The target was a chromosomal replication initiator DnaA C-terminal domain-containing protein from a prokaryotic dsDNA virus, possibly just one domain of it: MIQKEINKIKFIAEQYLDIPLGSIDGEKRTRDISLARMVVGAFIICDLDISIGKACKLLNRDRTSFYFYQKKYKEYMSDCKIYPEYIELYNFIHDTYMNDQKSLLKDANTKNWLYKLETVKNHQKIIDRKMKQIEKEAKMLGI

The starting binder was this nanobody: QVQLVESGGGLVQPGRSLRLSCAASGYSFKIRYMAWYRQAPGKQRELVASILSGGLTNYADSVKGRFTISRDNGKNTVYLQMNSLKPEDTAVYYCNVAANLYWGQGTQVTVSS

A model of the two together, with the target as the first chain:
């Protein structure tokens, strides 16, 4: 679900900045919390290609905030010397989130394989029961 | 400006230990991210371990349980304790701070009989 992915991105930003969980969704406007909102907002609309209208609902922020996030994204990403901490956080979110998506895809494939294996094991149990019944019937017939 | 001074590399026998250090200076902001990468000949540079200022760590699967990353925030220094070294750990080890913005020159680690 898309909200679950947004929650992961917020969590990553909060861990990087060592700010309390839920800070992005709160009302405080400290430098680190403002930085987190700006980068998370930009990542969602610019990297994940989520529309501003949908992003407003997912982050409970108005359209004006996202136009500001876009403007700052273009400014800060153009030159790493303008706001190095912005780029640091953006890079960390990008790399951590993308590695998590690769790991989740690998885990989903592993879950699918384990499900297939369990299904085959259950079928083998059914086959084993049927074989025992056939053997029992053969013995009763003197074969 | 930003300077990263790596130390602790060398030649060791398999099964032995090394401790790498990297001191960062000249960075104007809190150093939130510190990491060790390595690059073996003919291979791409890979993350070995990373640590955030709050203590959260991450390790490559190939080194889990053998390597330990730690940091001293007061000295802006990151450490890599490398135990049970294998020939496959042979590489140039690079210090990295500020999420891929700044890199050390690298220190050679060679694990060989």
């Amino acid at each position: 679900m898309i909200q679950k992915e947004i929650n992961k991105i917020k969590f990553i930003a909060e861990q990087y900045l060592d700010i309390p969980l839920g800070s992005i969704d709160g009302e405080k406007r400290t430098r680190d919390i403002s930085l987190a909102r700006m980068v998370v907002g930009a990542f969602i609309i610019c990297d994940l290609d989520i529309s501003i209208g949908k992003a407003c609902k997912l982050l409970n922020r108005d359209r004006t905030s996202f136009y500001f996030y876009q403007k700052k994204y273009k400014e800060y990403m153009s030159d790493c010397k303008i706001y190095p901490e912005y780029i640091e956080l953006y890079n960390f979110i990008h790399d951590t989130y993308m590695n998590d998506q690769k790991s989740l895809l690998k885990d989903a494939n592993t879950k699918n394989w384990l499900y297939k294996l369990e299904t085959v094991k259950n079928h083998q149990k059914i086959i084993d029961r049927k074989m025992k019944q056939i053997e029992k019937e053969a013995k009763m017939l003197g074969i | 400006q930003v300077q990263l001074v790596e130390s602790g590399g060398g030649l060791v026998q398999p099964g032995r230990s090394l401790r790498l250090s990297c001191a960062a200076s000249g960075y104007s902001f809190k150093i939130r991210y510190m990491a060790w990468y390595r690059q073996a000949p003919g291979k791409q540079r890979e993350l070995v371990a990373s640590i955030l200022s709050g203590g959260l760590t991450n390790y490559a699967d190939s080194v889990k349980g053998r390597f330990t990353i730690s940091r001293d925030n007061g000295k802006n220094t990151v450490y890599l304790q490398m135990n049970s070294l294998k020939p496959e750990d042979t590489a140039v080890y690079y210090c990295n701070v500020a999420a891929n913005l700044y890199w050390g020159q690298g220190t050679q680690v060679t694990v060989s009989s």

The site was mostly helical, with the target's Tyr16, Leu17 and Phe92 offering hydrophobic surface amid the acidic Asp32, Glu85, Glu88 and Asp95. All three of the nanobody's CDR loops reached it. Numbering is sequential along each chain, with no antibody scheme applied. The structures and binding effects below are a prediction model's educated guesses, and none was measured.

## Mutant 1: L101M

L101M in CDR3 was predicted to stabilize the complex. Methionine rested against the target's Glu88, as leucine had, and its flexible chain may have fitted there more easily. The binder's Leu52 picked up the target's Gln15, while its Tyr33 and Ala99 lost contact with Tyr16 and Glu88, respectively. This became the parent sequence.

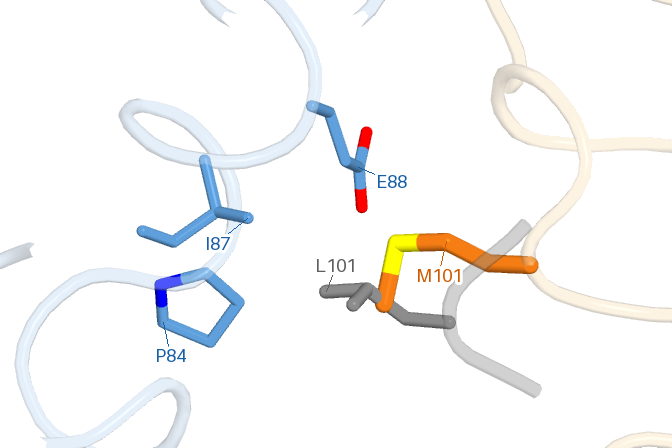
L101M near Pro84, Ile87 and Glu88, with the old side chain gray, the new one orange and target residues blue. The close-ups each come from a single predicted structure, whose polar contacts are dashed; the text follows the consensus of the predictions, so the two can differ.

## Mutant 2: R32Y

R32Y in CDR1 was predicted to destabilize the complex severely, leaving no reliable binding pose. Arginine had lain against the target's Tyr16 and Leu17, hydrogen-bonded to the Leu17 backbone and formed a salt bridge with Asp32. Tyrosine, being uncharged, presumably could not cover all those jobs.

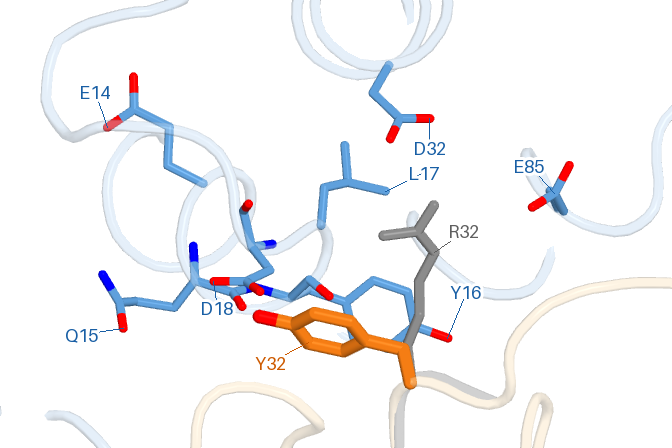
R32Y overlaid on the parent's pose, near Tyr16, Leu17 and Asp32.

## Mutant 3: L56I

With L56I in CDR2, the prediction was a less stable complex. Leucine had touched the target's Gln15 and Leu104, whereas isoleucine reached only Gln15, perhaps because it branches closer to the backbone. The pose shifted, with the binder's Leu52 leaving Gln15 and its Ala99 returning to Glu88.

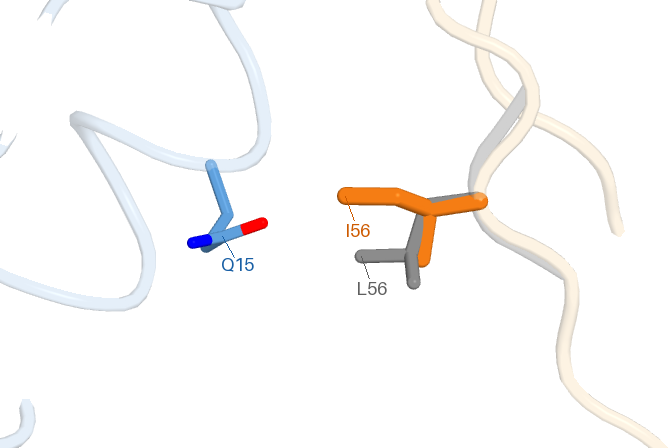
L56I beside Gln15, with the parent overlaid on the new pose.

## Mutant 4: Y27N/Y33L/L52I

Y27N/Y33L/L52I was predicted to destabilize the complex, and its placement was uncertain. In the parent sequence, Tyr27 had hydrogen-bonded to the target's Glu88, Tyr33 had leaned on Phe92, and Leu52 had sat against Gln15, Tyr16 and Phe92. Shortening or reshaping any of them could have been responsible.

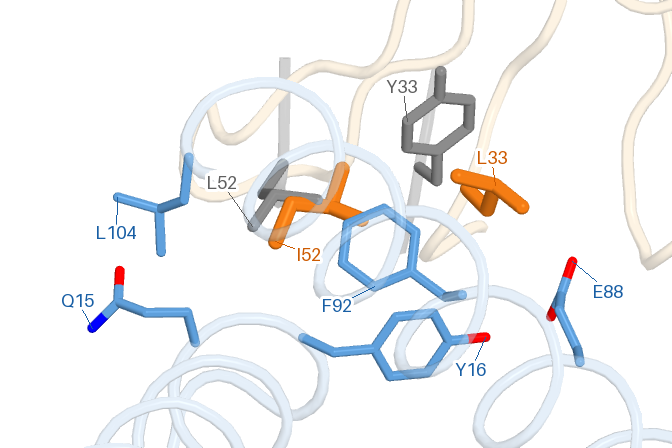
L52I and Y33L with Gln15, Tyr16, Glu88 and Phe92.

## Mutant 5: Y33F/L52S/M101K

A large destabilization was predicted for Y33F/L52S/M101K, which had no dependable pose. Phenylalanine retained the ring that had met the target's Phe92, and lysine might have suited Glu88. Serine, however, offered Tyr16 and Phe92 little hydrophobic surface, making it a plausible but unproven culprit.

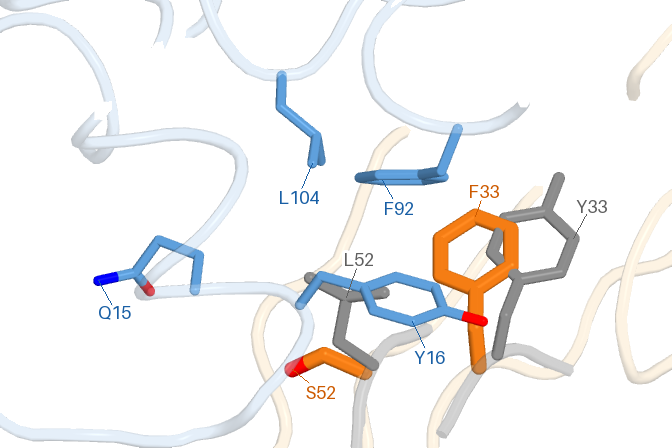
Y33F and L52S overlaid on the parent's pose, near Gln15, Tyr16 and Phe92.

## Mutant 6: A98P

A98P in CDR3 was predicted to leave the complex far less stable, with no convincing arrangement of the two chains. Alanine had pressed against the target's Glu88. Proline adds bulk and restricts the backbone, and either may have kept the loop from seating.

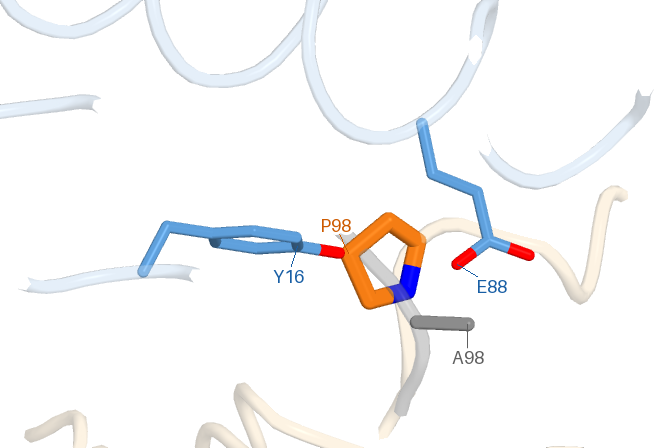
A98P overlaid on the parent's pose, beside Tyr16 and Glu88.

## Mutant 7: L52D

L52D in CDR2 was predicted to destabilize the complex sharply, and the binder could not be placed with confidence. Leucine had nestled against the target's Gln15, Tyr16 and Phe92. Burying a carboxylate beside two aromatic rings, on an already acidic surface, was probably costly.

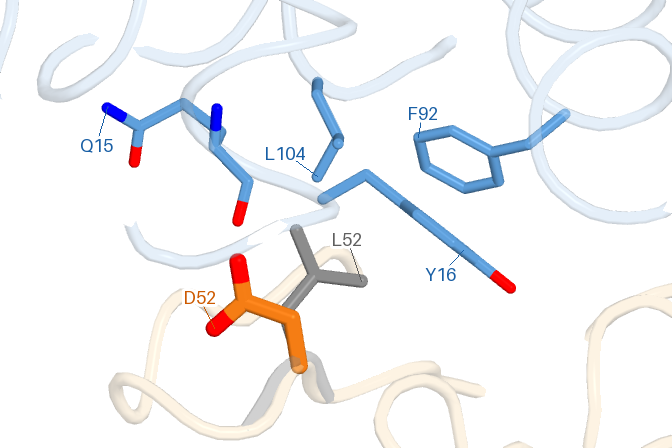
L52D overlaid on the parent's pose, among Gln15, Tyr16 and Phe92.

## Mutant 8: F29G

F29G in CDR1 left predicted stability essentially unchanged. The ring's contacts with the target's Pro84 and Glu85 disappeared, while the binder's Asn100 gained a hydrogen bond to Asp95. Either the ring contributed little or that bond compensated. The mutation was not kept.

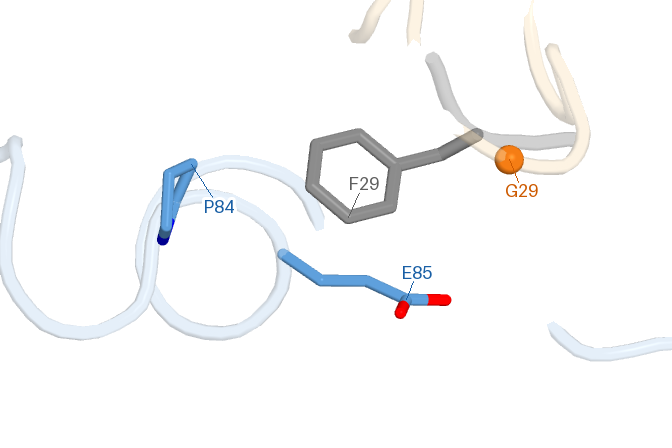
F29G next to Pro84 and Glu85.

## Mutant 9: Y27H

The model predicted that Y27H in CDR1 would destabilize the complex. Tyrosine had hydrogen-bonded to the target's Glu88, but the shorter histidine made no lasting contact. The pose moved, bringing Glu88 against the binder's Ala99 and into backbone hydrogen bonds with its Arg32 and Tyr33, while Leu52 lost Gln15. The new contacts apparently did not offset the losses.

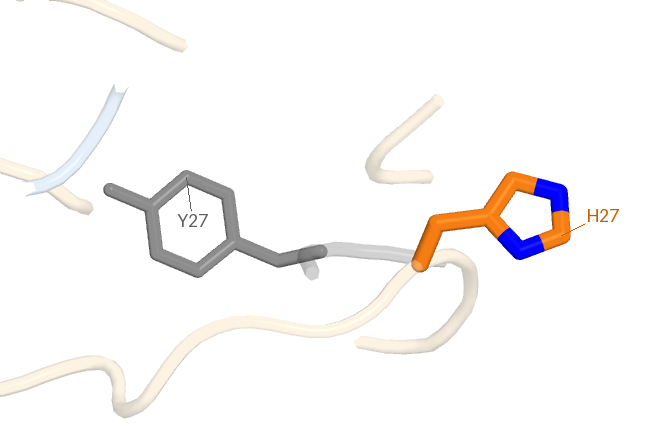
Y27H with the parent overlaid on the new pose and no target residue close enough to draw.

## Mutant 10: F29N/L52Y/L56H

For F29N/L52Y/L56H, predicted stability fell steeply and no trustworthy pose emerged. The mutations replaced the side chains facing the target's Pro84/Glu85, Tyr16/Phe92 and Gln15/Leu104 patches. Since Phe29 had been dispensable on its own, the two CDR2 changes were likelier causes, perhaps through crowding or added polarity.

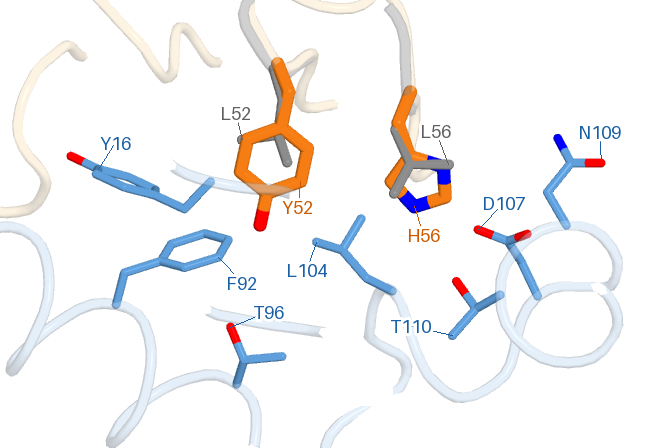
L52Y and L56H overlaid on the parent's pose, near Tyr16, Phe92, Leu104 and Asp107.

## Mutant 11: A98G

A98G was predicted to stabilize the complex greatly. Glycine only grazed the target's Glu88, where alanine had pressed on it, but contacts appeared elsewhere. The binder's Ala99 backbone hydrogen-bonded to Asn91, its Asn58 hydrogen-bonded to Ser103, and its Phe29 reached Glu88. Extra room or backbone freedom probably let CDR3 settle, consistent with the opposite result for proline. This became the parent sequence, carrying L101M/A98G.

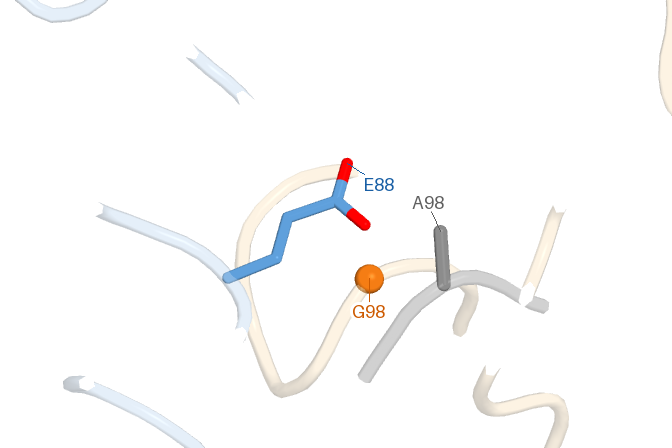
A98G beside Glu88.

## Mutant 12: R32Y/L56Y/N100L

R32Y/L56Y/N100L was predicted to destabilize the complex heavily, with no credible pose. It removed the groups that bonded to the target's Asp32 and Asp95, and swapped the leucine facing Gln15 and Leu104 for a larger ring. R32Y alone had been similarly damaging, so little could be learned about the other two mutations.

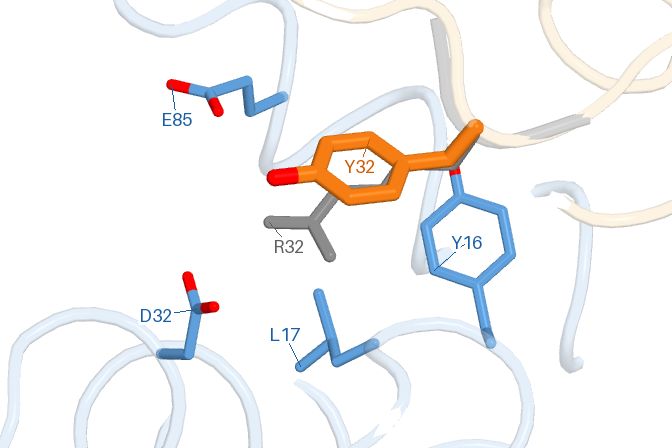
R32Y overlaid on the parent's pose, with Tyr16, Leu17, Asp32 and Glu85.

## Mutant 13: L52F

L52F gave a large predicted destabilization. Phenylalanine still met the target's Tyr16 and Phe92 but missed Gln15. The binder's Arg32 gained a salt bridge with Glu85 and its Tyr33 touched Tyr16, yet hydrogen bonds from Asn58 to Gln101 and from the Ala99 backbone to Asn91 were lost. Hydrophobicity alone seemed insufficient here, and the larger ring may have disturbed the surrounding fit.

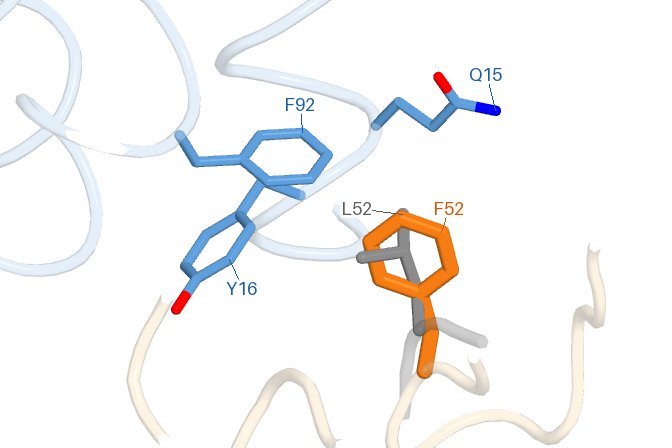
L52F among Gln15, Tyr16 and Phe92.

## Mutant 14: Y59F

Y59F in CDR2 was predicted to be roughly neutral for the complex. Tyrosine had made no persistent target contact, and phenylalanine merely brushed the target's Ser103, so the hydroxyl probably mattered little. The parent sequence stayed as it was.

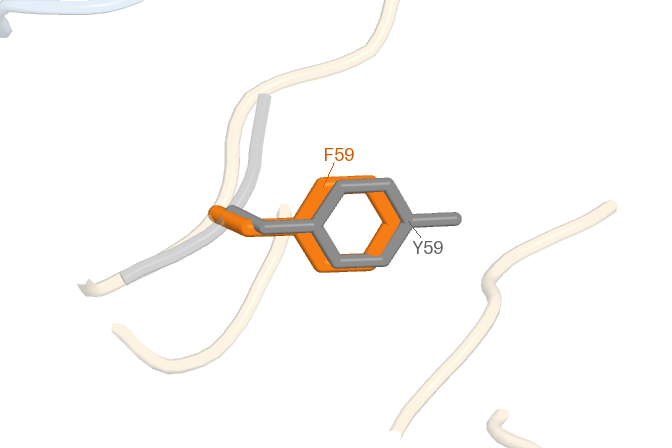
Y59F, with no target residue near enough to draw.

## Mutant 15: F29G

F29G, now on the Gly98 background, made no appreciable difference to predicted stability. Glycine gave up the ring's contacts with the target's Pro84, Glu85 and Glu88, and nothing replaced them. That packing apparently contributed little, but the mutation offered no gain and was dropped.

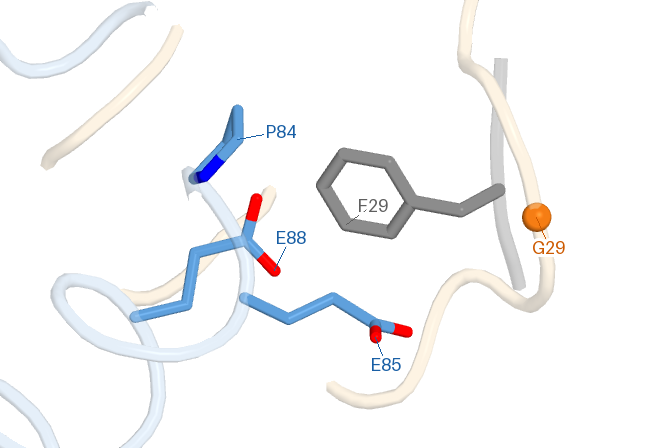
F29G near Pro84, Glu85 and Glu88.

## Mutant 16: R32G/G98P/A99E

R32G/G98P/A99E was predicted to make the complex much less stable, and its pose was unresolved. It deleted the arginine that engaged the target's Tyr16, Leu17 and Asp32, and stiffened CDR3. It also put an acid where Ala99 had fitted against Asn91 and Phe92, close to Asp95. Any of the three might have sufficed.

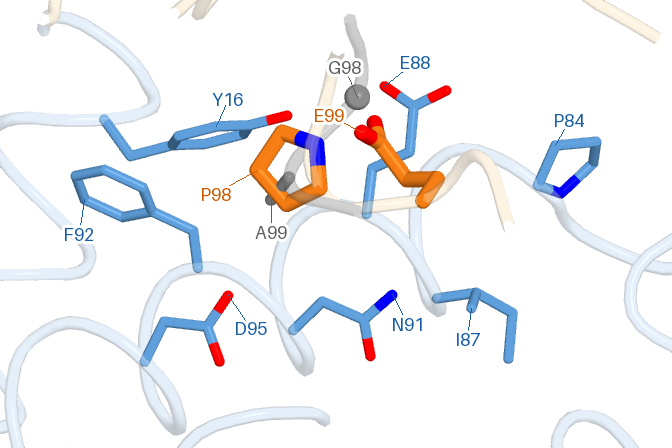
A99E and G98P overlaid on the parent's pose, near Glu88, Asn91, Phe92 and Asp95.

## Mutant 17: F29Y/G54S/L56K

F29Y/G54S/L56K was predicted to stabilize the complex. Tyr29 preserved the packing on the target's Pro84, Glu85 and Glu88 and added a hydrogen bond to Glu88, which the binder's Tyr27 stopped packing against. In CDR2, Ser54 rested on Asp18, which glycine had scarcely reached, and Lys56 traded Gln15 and Leu104 for a salt bridge with Asp107. All three plausibly suited their acidic neighbors, though none could be credited alone. This became the parent sequence.

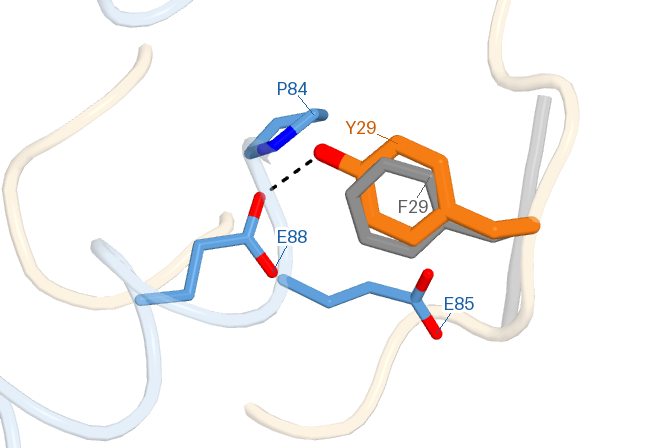
F29Y with Pro84, Glu85 and Glu88.

## Mutant 18: K56F/G98N/M101I

With K56F/G98N/M101I, the complex was predicted to be strongly destabilized. Phe56 touched the target's Leu104 but gave up the Asp107 salt bridge, and Ile101 kept Ile87 and Glu88 but lost Pro84. Asn98 packed against Glu88 and hydrogen-bonded to it, while the binder's Tyr29 lost Glu88 and its Ala99 lost the backbone bond to Asn91. Refilling position 98 may have undone glycine's benefit, although that change was not isolated.

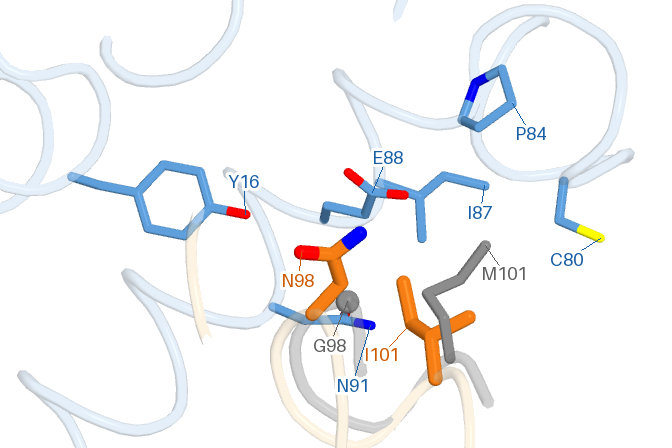
M101I and G98N near Pro84, Ile87, Glu88 and Asn91.

## What the target favored

The best design was mutant 17, which carried F29Y/G54S/L56K/A98G/L101M and was predicted to form a far more stable complex than the starting nanobody, with a confidently modelled interface.

Its sequence was: QVQLVESGGGLVQPGRSLRLSCAASGYSYKIRYMAWYRQAPGKQRELVASILSSGKTNYADSVKGRFTISRDNGKNTVYLQMNSLKPEDTAVYYCNVGANMYWGQGTQVTVSS

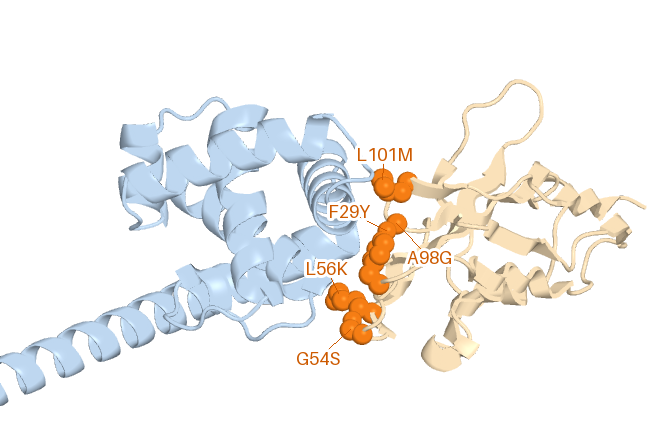
The final complex, with the target pale blue, the binder pale orange and side chains that differ from the start as orange spheres.

The predictions favored a snug hydrophobic center, with the binder's Leu52 on the target's Tyr16 and Phe92, and Tyr33 alongside on Phe92. Beside it, they favored Arg32, long enough to lie along Tyr16 and Leu17 and charged to pair with the target's Asp32.

In CDR3 they favored glycine at 98, the largest gain from a single mutation, and methionine at 101 against the target's Pro84, Ile87 and Glu88. Between those positions, the Ala99 backbone bonded to Asn91 and Asn100 bonded to Asp95. Around the acidic rim, Tyr29, Ser54 and Lys56 were favored as a set, facing the target's Glu88, Asp18 and Asp107.

The predictions argued against an acid or an aromatic ring at binder position 52, proline at 98 and replacing Arg32, and less strongly against isoleucine at 56 or histidine at 27. Positions 29 and 59 looked more forgiving, tolerating glycine and phenylalanine, respectively.